# Fitting a nanobody to a Streptomyces PqqD chaperone

The target is a PqqD family chaperone from Streptomyces lasso peptide biosynthesis, possibly one domain of the full protein. The site spans several strands, their connecting loops and an adjoining helical patch.

Target sequence: MSYSLAPHVAAAETDDGMVLLHETTGRYWMLNTTGAAVVRSLRQGKEVAEIVDELSARFSLDITRVTADVDALLKRLTEAGLVTR

Starting nanobody: DVQLVESGGGLVQPGGSLRLSCAASGFTISSYATSWFRQAPGKEREFIGAISDGDVIKYYAVSEKGRFTISRDNSKNTLYLQMNSLRPEDTAVYYCAAGRTRYPSGMYMGGDYWGQGTLVTVSS

Folding the sequences together gives this model.
Amino acid sequence: MSYSLAPHVAAAETDDGMVLLHETTGRYWMLNTTGAAVVRSLRQGKEVAEIVDELSARFSLDITRVTADVDALLKRLTEAGLVTR
Amino acid sequence: DVQLVESGGGLVQPGGSLRLSCAASGFTISSYATSWFRQAPGKEREFIGAISDGDVIKYYAVSEKGRFTISRDNSKNTLYLQMNSLRPEDTAVYYCAAGRTRYPSGMYMGGDYWGQGTLVTVSS
Repeated sequence: MSYSLAPHVAAAETDDGMVLLHETTGRYWMLNTTGAAVVRSLRQGKEVAEIVDELSARFSLDITRVTADVDALLKRLTEAGLVTR
Repeated sequence: DVQLVESGGGLVQPGGSLRLSCAASGFTISSYATSWFRQAPGKEREFIGAISDGDVIKYYAVSEKGRFTISRDNSKNTLYLQMNSLRPEDTAVYYCAAGRTRYPSGMYMGGDYWGQGTLVTVSS
């Protein structure tokens, strides 16, 4: 299953994360370090399974927990109109 | 009636400083995450910085190089943006925005309310 950033979404890097702005709706999200990493990987065209593997290895985290956290984040971004399937 | 009103824009010389204000009415600004954005002609709206609800955390876009400082005076229900060492590239309409939807992991969603903007022109 793959996701992509919705059209008309602007991204800005912050010291500890990222801000996504949907330019048409004016809704924006302030993402933490993990959320920003997920979004960067989506912009590179990576699949969810690859993203989970990379985050688990990069931060030395349990893959089951990372899978749940990534799935929850993507659900919320989709509901906010910032990401599409 | 919820309203955000920006003020303090105007013409300023390169190298100058300017302080923008965003007065909130109809809600208590400290209960919201509040942000500054700007939009130069022909460009996408750009995030500058934000203060979380409760004044716990400040966020800045990395591109700002520490020239801009965001602050809030909760007793005046007002958000501020201090801009120093201004350059012609800072010419834009500056907007404030607010929202208070908090998610686990410390992420926020904003854009419930936007001001109409105040124009800053940096030119000799």

Numbering runs sequentially along each chain, without an antibody scheme. Target residues are labelled as such; all others are the binder's. Every structure and binding outcome here is computed, and none has been tested experimentally.

Each variant modifies the baseline, the best design so far.

## 1. S105P/Y108L/M109E

Problem: In CDR3, S105 hydrogen-bonds to target N32, Y108 pairs backbones with target M30, and M109 touches target R27 and W29. What does S105P/Y108L/M109E do?

Solution: It is predicted to impair binding. L108 keeps the pairing and E109 forms a salt bridge with target R27, but P105 loses contact, perhaps outweighing that gain.

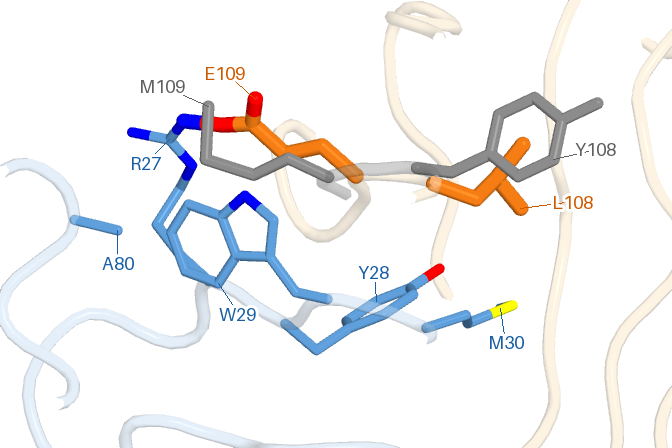
M109E and Y108L (old side chains gray, new orange) beside target R27, W29 and M30 (blue). Dashes in these pictures mark polar contacts in a single prediction; the text goes by what most predictions agree on, which may be fewer bonds.

## 2. Y103H/G111P/D112Y

Problem: Y103 rests on target W29 and R76, G111 skims target G26 to Y28, and D112 salt-bridges target R27. How does Y103H/G111P/D112Y fare?

Solution: This CDR3 variant is predicted to bind far worse. No reliable complex emerges; proline may distort the loop.

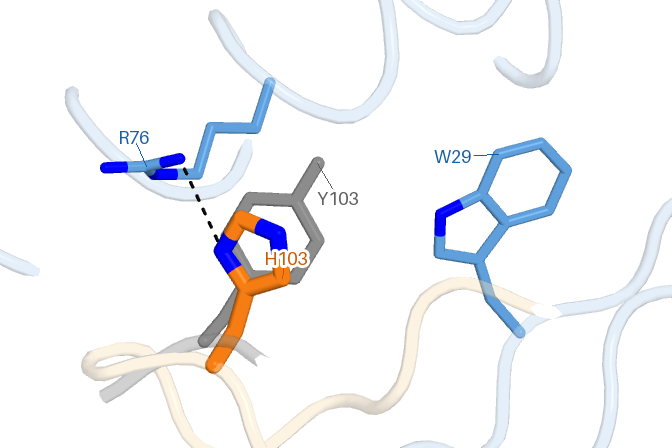
Y103H with target W29 and R76.

## 3. S35W/G111Y

Problem: S35 in CDR1 hydrogen-bonds to target Y28, which G111 grazes. What follows from S35W/G111Y?

Solution: The pair is predicted to be very damaging. The binder's placement becomes uncertain, possibly because the rings lack room.

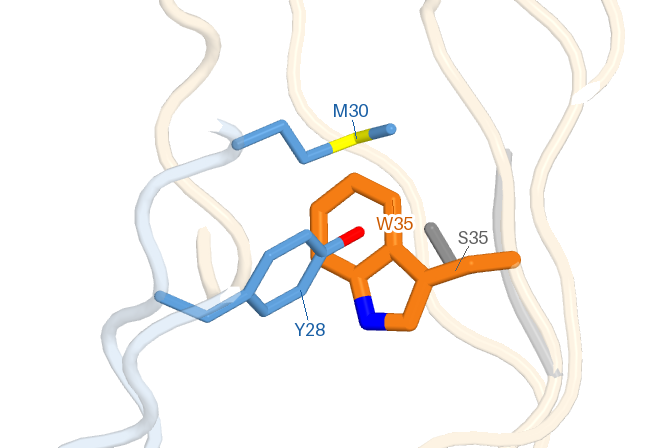
S35W, laid onto the baseline pose, near target Y28 and M30.

## 4. Y59M/G111S/D112T

Problem: Y59 in CDR2 contacts target M30, while G111 and D112 sit by target R27. What about Y59M/G111S/D112T?

Solution: It is predicted to impair binding severely. Without a dependable structure, the cause is unclear.

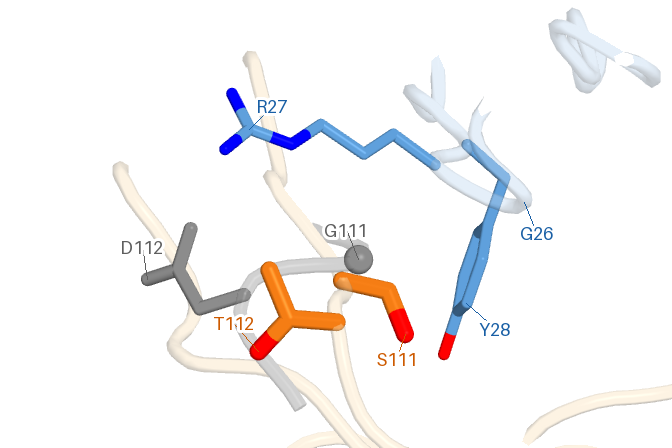
G111S and D112T beside target G26, R27 and Y28.

## 5. Y103L/M107R/M109G

Problem: Y103 and M109 touch target W29, and CDR3's M107 lies against target L31, N32 and L73. How does Y103L/M107R/M109G compare?

Solution: The variant is predicted to bind worse. L103 loses target R76, G109 makes little contact, and R107 trades its packing for a salt bridge with target D16. Lost hydrophobic contact is a likely cost.

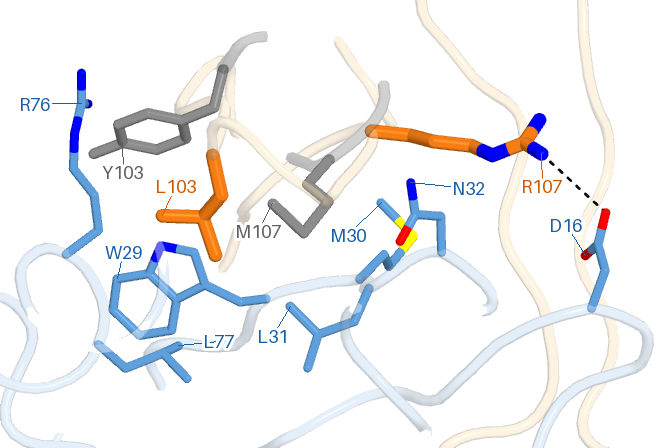
M107R and Y103L with target D16, W29, L31 and R76.

## 6. S35Y/A98Y/G110F

Problem: Target Y28 hydrogen-bonds with S35 and, in CDR3, brushes A98 and pairs backbones with G110. What happens with S35Y/A98Y/G110F?

Solution: It is predicted to be highly damaging. No convincing arrangement appears, suggesting crowding around target Y28.

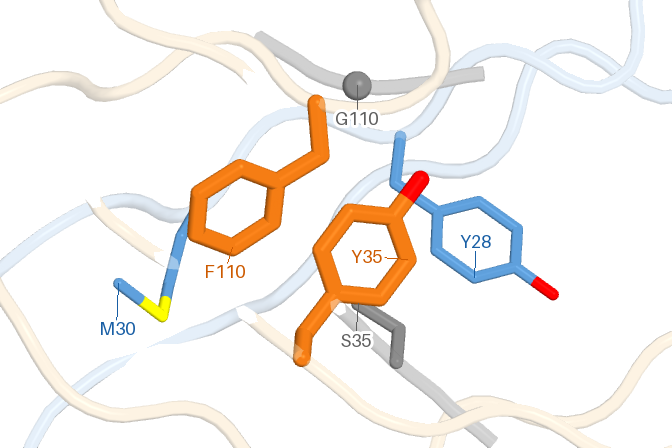
G110F and S35Y near target Y28 and M30.

## 7. A50K/M107L

Problem: A50 in CDR2 touches target M30, and M107 meets target L31, N32 and L73. What does A50K/M107L change?

Solution: It is predicted to impair binding. K50 keeps its contact and L107 exchanges target N32 for target W29 and R76. Y59 shifts from target M30 to target D16, possibly a poor trade.

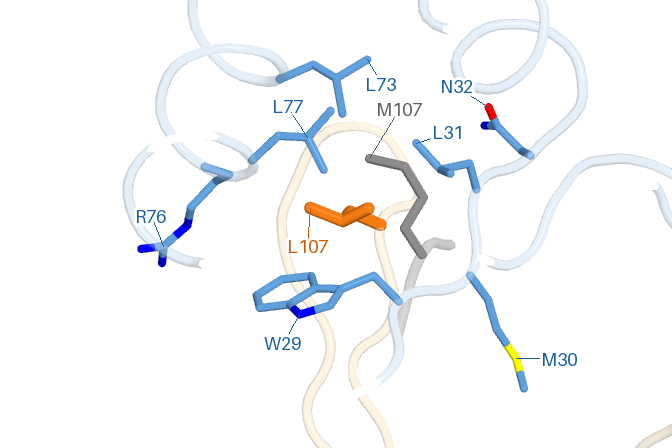
M107L among target W29, L31, L73 and R76.

## 8. R102E/M107F/Y108R

Problem: CDR3's R102 has no steady partner, while M107 and Y108 cover target M30 to N32. Where does R102E/M107F/Y108R lead?

Solution: This design is predicted to bind worse. E102 stays free, R108 keeps the backbone pairing, and F107 reaches target W29. Y103 loses its contacts, perhaps displaced by the new ring.

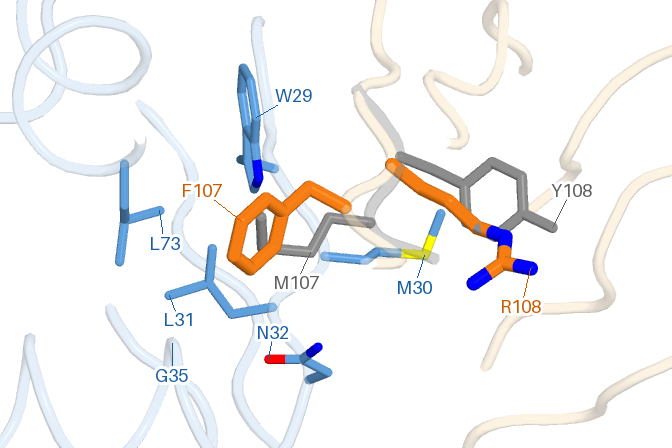
M107F and Y108R with target W29, M30, L31 and L73.

## 9. S35Y/Y103M/G111Y

Problem: S35 and G111 adjoin target Y28, and Y103 contacts target W29 and R76. What is the effect of S35Y/Y103M/G111Y?

Solution: It is predicted to impair binding greatly. The complex is again poorly defined, consistent with too much bulk near target Y28.

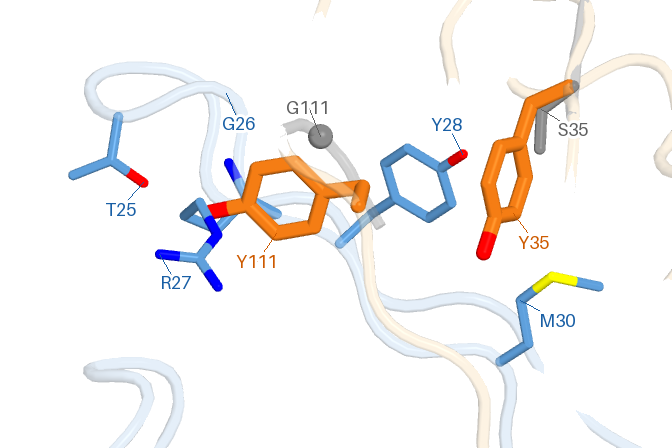
G111Y and S35Y, laid onto the baseline pose, beside target G26, R27 and Y28.

## 10. I57K/Y103W

Problem: I57 in CDR2 makes no lasting contact, and Y103 leans on target W29 and R76. How does I57K/Y103W fare?

Solution: It is predicted to bind better and becomes the baseline. K57 salt-bridges target D16, while W103 keeps tyrosine's contacts and adds target L77 and A80. Charge pairing, broader helix coverage or both could explain the gain.

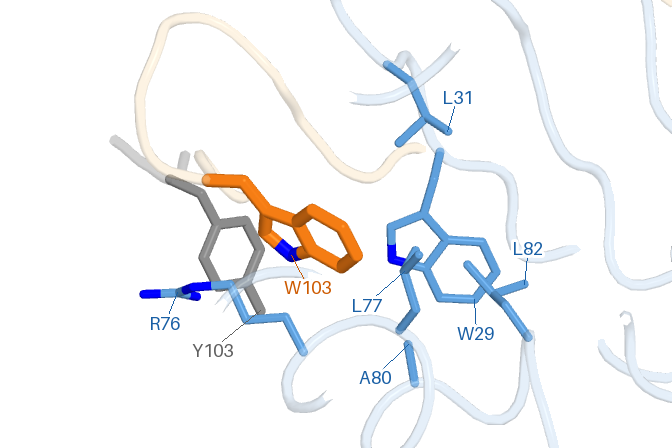
Y103W with target W29, R76, L77 and A80.

## 11. T101S/R102K/M109G

Problem: In CDR3, T101 and R102 lack steady contacts, while M109 touches target R27 and W29. What about T101S/R102K/M109G?

Solution: The trio is predicted to be advantageous and is carried forward. S101 settles against target W29, which K102 and G109 only graze, and W103 reaches target L73. Smaller residues may let the loop sit closer, although M109G also appears in unfavorable variant 5.

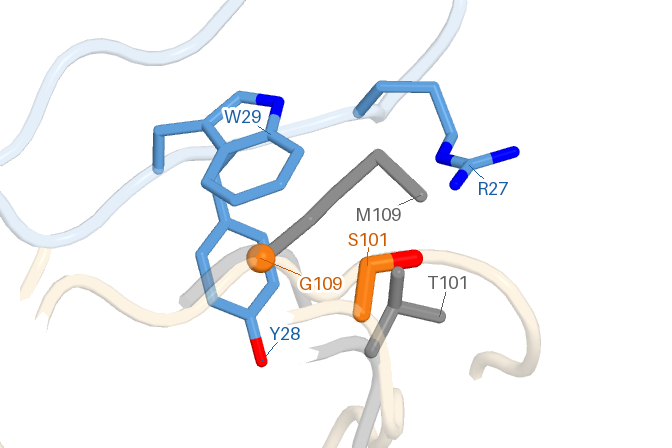
M109G and T101S beside target R27, Y28 and W29.

## 12. K102E/W103Y

Problem: K102 grazes target W29, and W103 spans target W29, L73, R76, L77 and A80. What does K102E/W103Y do?

Solution: It is predicted to bind far worse. E102 has no partner and Y103 retains only target W29, so lost helix packing is the likely cause.

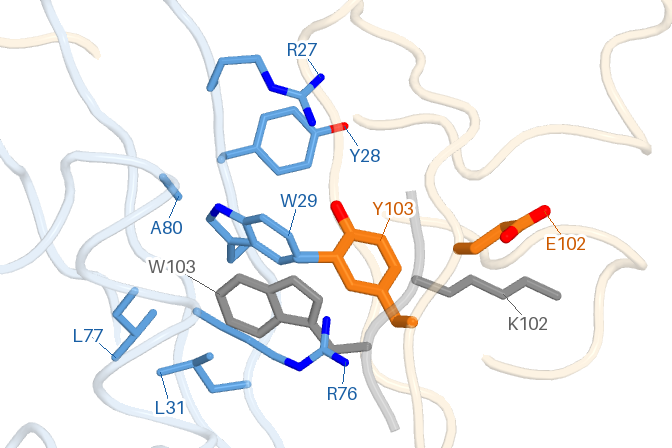
W103Y and K102E with target W29, R76, L77 and A80.

## 13. S52A/W103Y/M107L

Problem: S52 in CDR2 lacks stable contacts, while W103 and M107 share target L73. How does S52A/W103Y/M107L compare?

Solution: These substitutions are predicted to be very damaging. A52 remains free, Y103 leaves the helix, and L107 keeps only target L31 and L73, probably leaving this patch poorly covered.

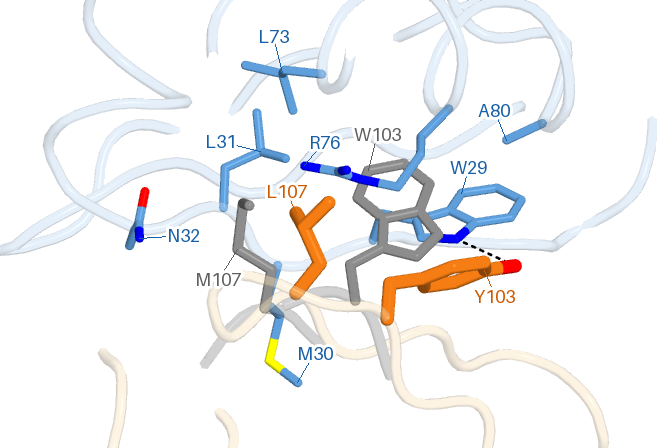
M107L and W103Y near target W29, L31, L73 and R76.

## 14. K57F/W103Y

Problem: K57 pairs with target D16, and W103 lies across the target helix. What follows from K57F/W103Y?

Solution: The pair is predicted to impair binding sharply. F57 finds no partner and Y103 holds only target W29 and R76, apparently undoing the gains of variant 10.

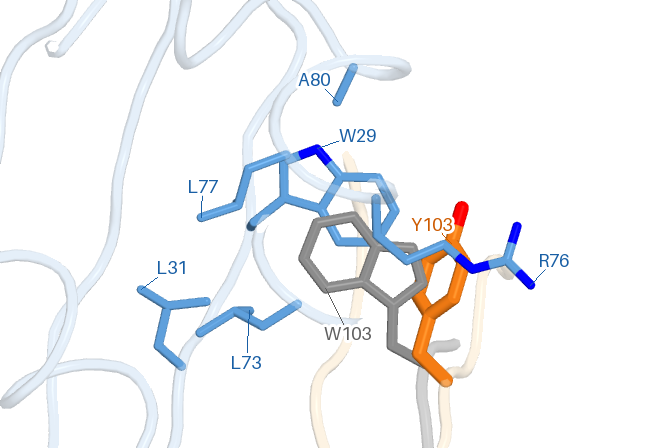
W103Y beside target W29, R76 and L77.

## 15. W103Y/D112Y

Problem: W103 covers the target helix, and D112 salt-bridges target R27. What happens with W103Y/D112Y?

Solution: The variant is predicted to bind worse. Y112 rests against target R27 without charge pairing, and Y103 misses target L73, L77 and A80. Either loss could contribute.

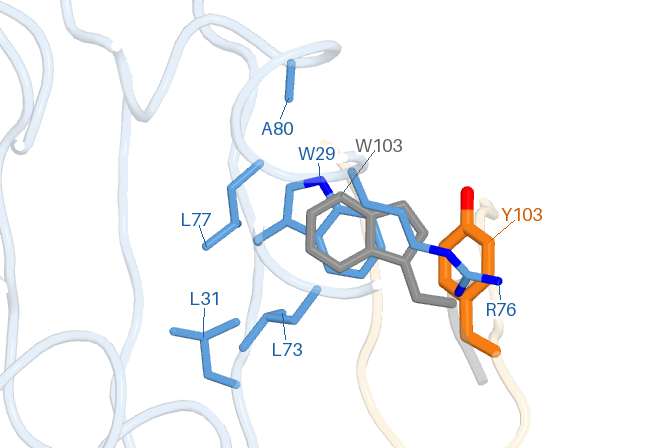
W103Y with target W29, L73, L77 and A80.

## 16. W103Y/M107G/G110S

Problem: W103 and M107 meet target L73, while G110 hydrogen-bonds to target R27 and Y28. Where does W103Y/M107G/G110S lead?

Solution: It is predicted to be severely damaging. Y103 covers less helix, G107 hardly makes contact, and S110 keeps target Y28 but loses target R27. Reduced hydrophobic packing plausibly matters.

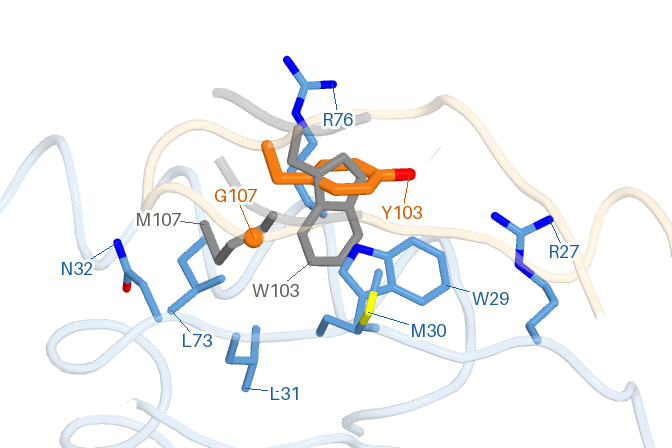
W103Y and M107G near target W29, L31, L73 and R76.

## 17. A97V/M107L

Problem: CDR3's A97 touches target Y28, and M107 contacts target M30, L31, N32 and L73. What does A97V/M107L change?

Solution: It is predicted to impair binding. V97 keeps its contact, but L107 retains only target L31. Branched leucine may fit less well than flexible methionine.

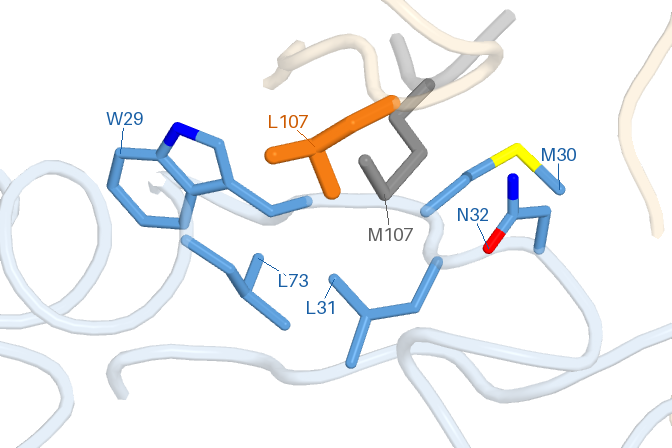
M107L among target M30, L31, N32 and L73.

## 18. S101G/G110D/D112W

Problem: S101 touches target W29, G110 pairs backbones with target Y28, and D112 salt-bridges target R27. How does S101G/G110D/D112W fare?

Solution: This variant is predicted to bind much worse. G101 loses contact, W112 lies against target R27, and D110 takes over the salt bridge but loses the backbone pairing. W103 gives up most of the helix, suggesting a shifted loop.

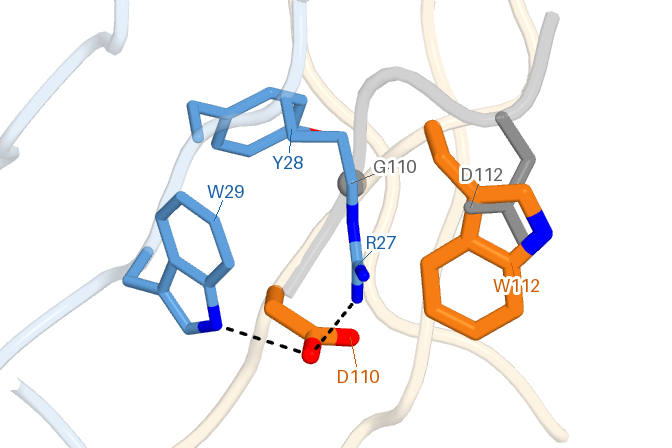
G110D and D112W beside target R27, Y28 and W29.

## 19. A33M/Y108Q/D112E

Problem: A33 in CDR1 skims target Y28 and M30, Y108 rests on target M30, and D112 pairs with target R27. What about A33M/Y108Q/D112E?

Solution: It is predicted to improve binding and becomes the baseline. M33 nestles against target Y28 and M30, Q108 keeps only the backbone bond, and S101 hydrogen-bonds to target R27 as E112 loses the salt bridge. The new contacts may outweigh the losses, which include W103's contacts with target L73 and A80.

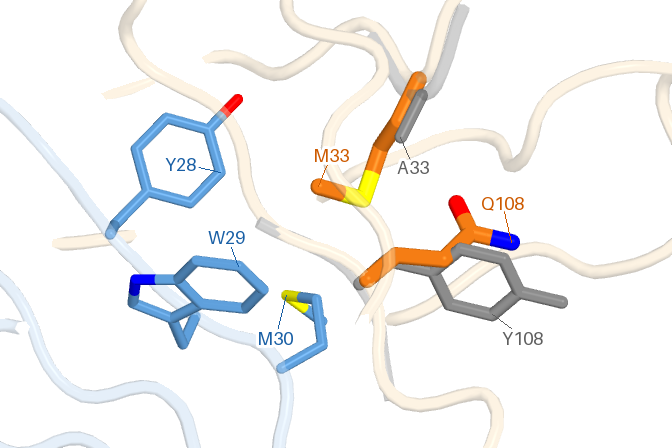
Y108Q and A33M with target Y28, W29 and M30.

## The resulting design

Variant 19 is the best overall and is predicted to bind far better than the start. It carries A33M/I57K/T101S/R102K/Y103W/Y108Q/M109G/D112E.

Final sequence: DVQLVESGGGLVQPGGSLRLSCAASGFTISSYMTSWFRQAPGKEREFIGAISDGDVKKYYAVSEKGRFTISRDNSKNTLYLQMNSLRPEDTAVYYCAAGRSKWPSGMQGGGEYWGQGTLVTVSS

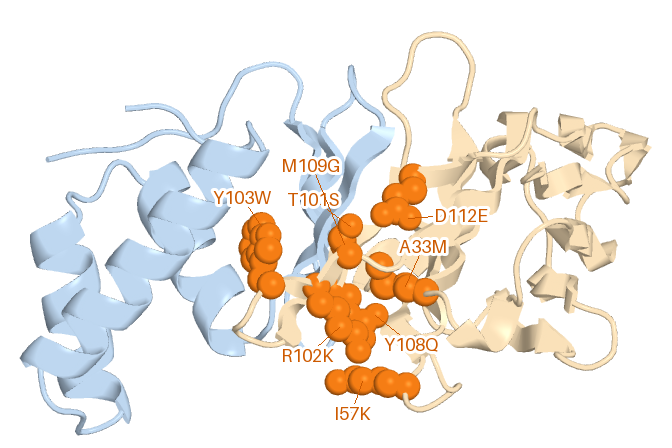
The final complex, with the target pale blue, the binder pale orange and changed side chains as orange spheres.

## What this target wants

Substitutions always come in groups here, so individual preferences are inferences. The predictions favor a broad aromatic, W103, across target W29, R76 and L77, and flexible, hydrophobic M107 against target L31 and L73. Every variant replacing either is predicted to bind worse.

Along the strands, they favor backbone hydrogen bonds from position 108 and G110 to target M30 and Y28, with hydrophobic M33 alongside and small, polar S101 by target R27 and W29. Positive K57 and K65 complement target D16 and D15, whereas the salt bridge at 112 appears dispensable. Framework aromatics F37, F47 and W114 add packing but, like K65, are never varied.

The predictions argue against bulky rings at 35 and against replacing G110 or G111. A new salt bridge is not expected to repay lost backbone pairing or lost coverage of the target helix.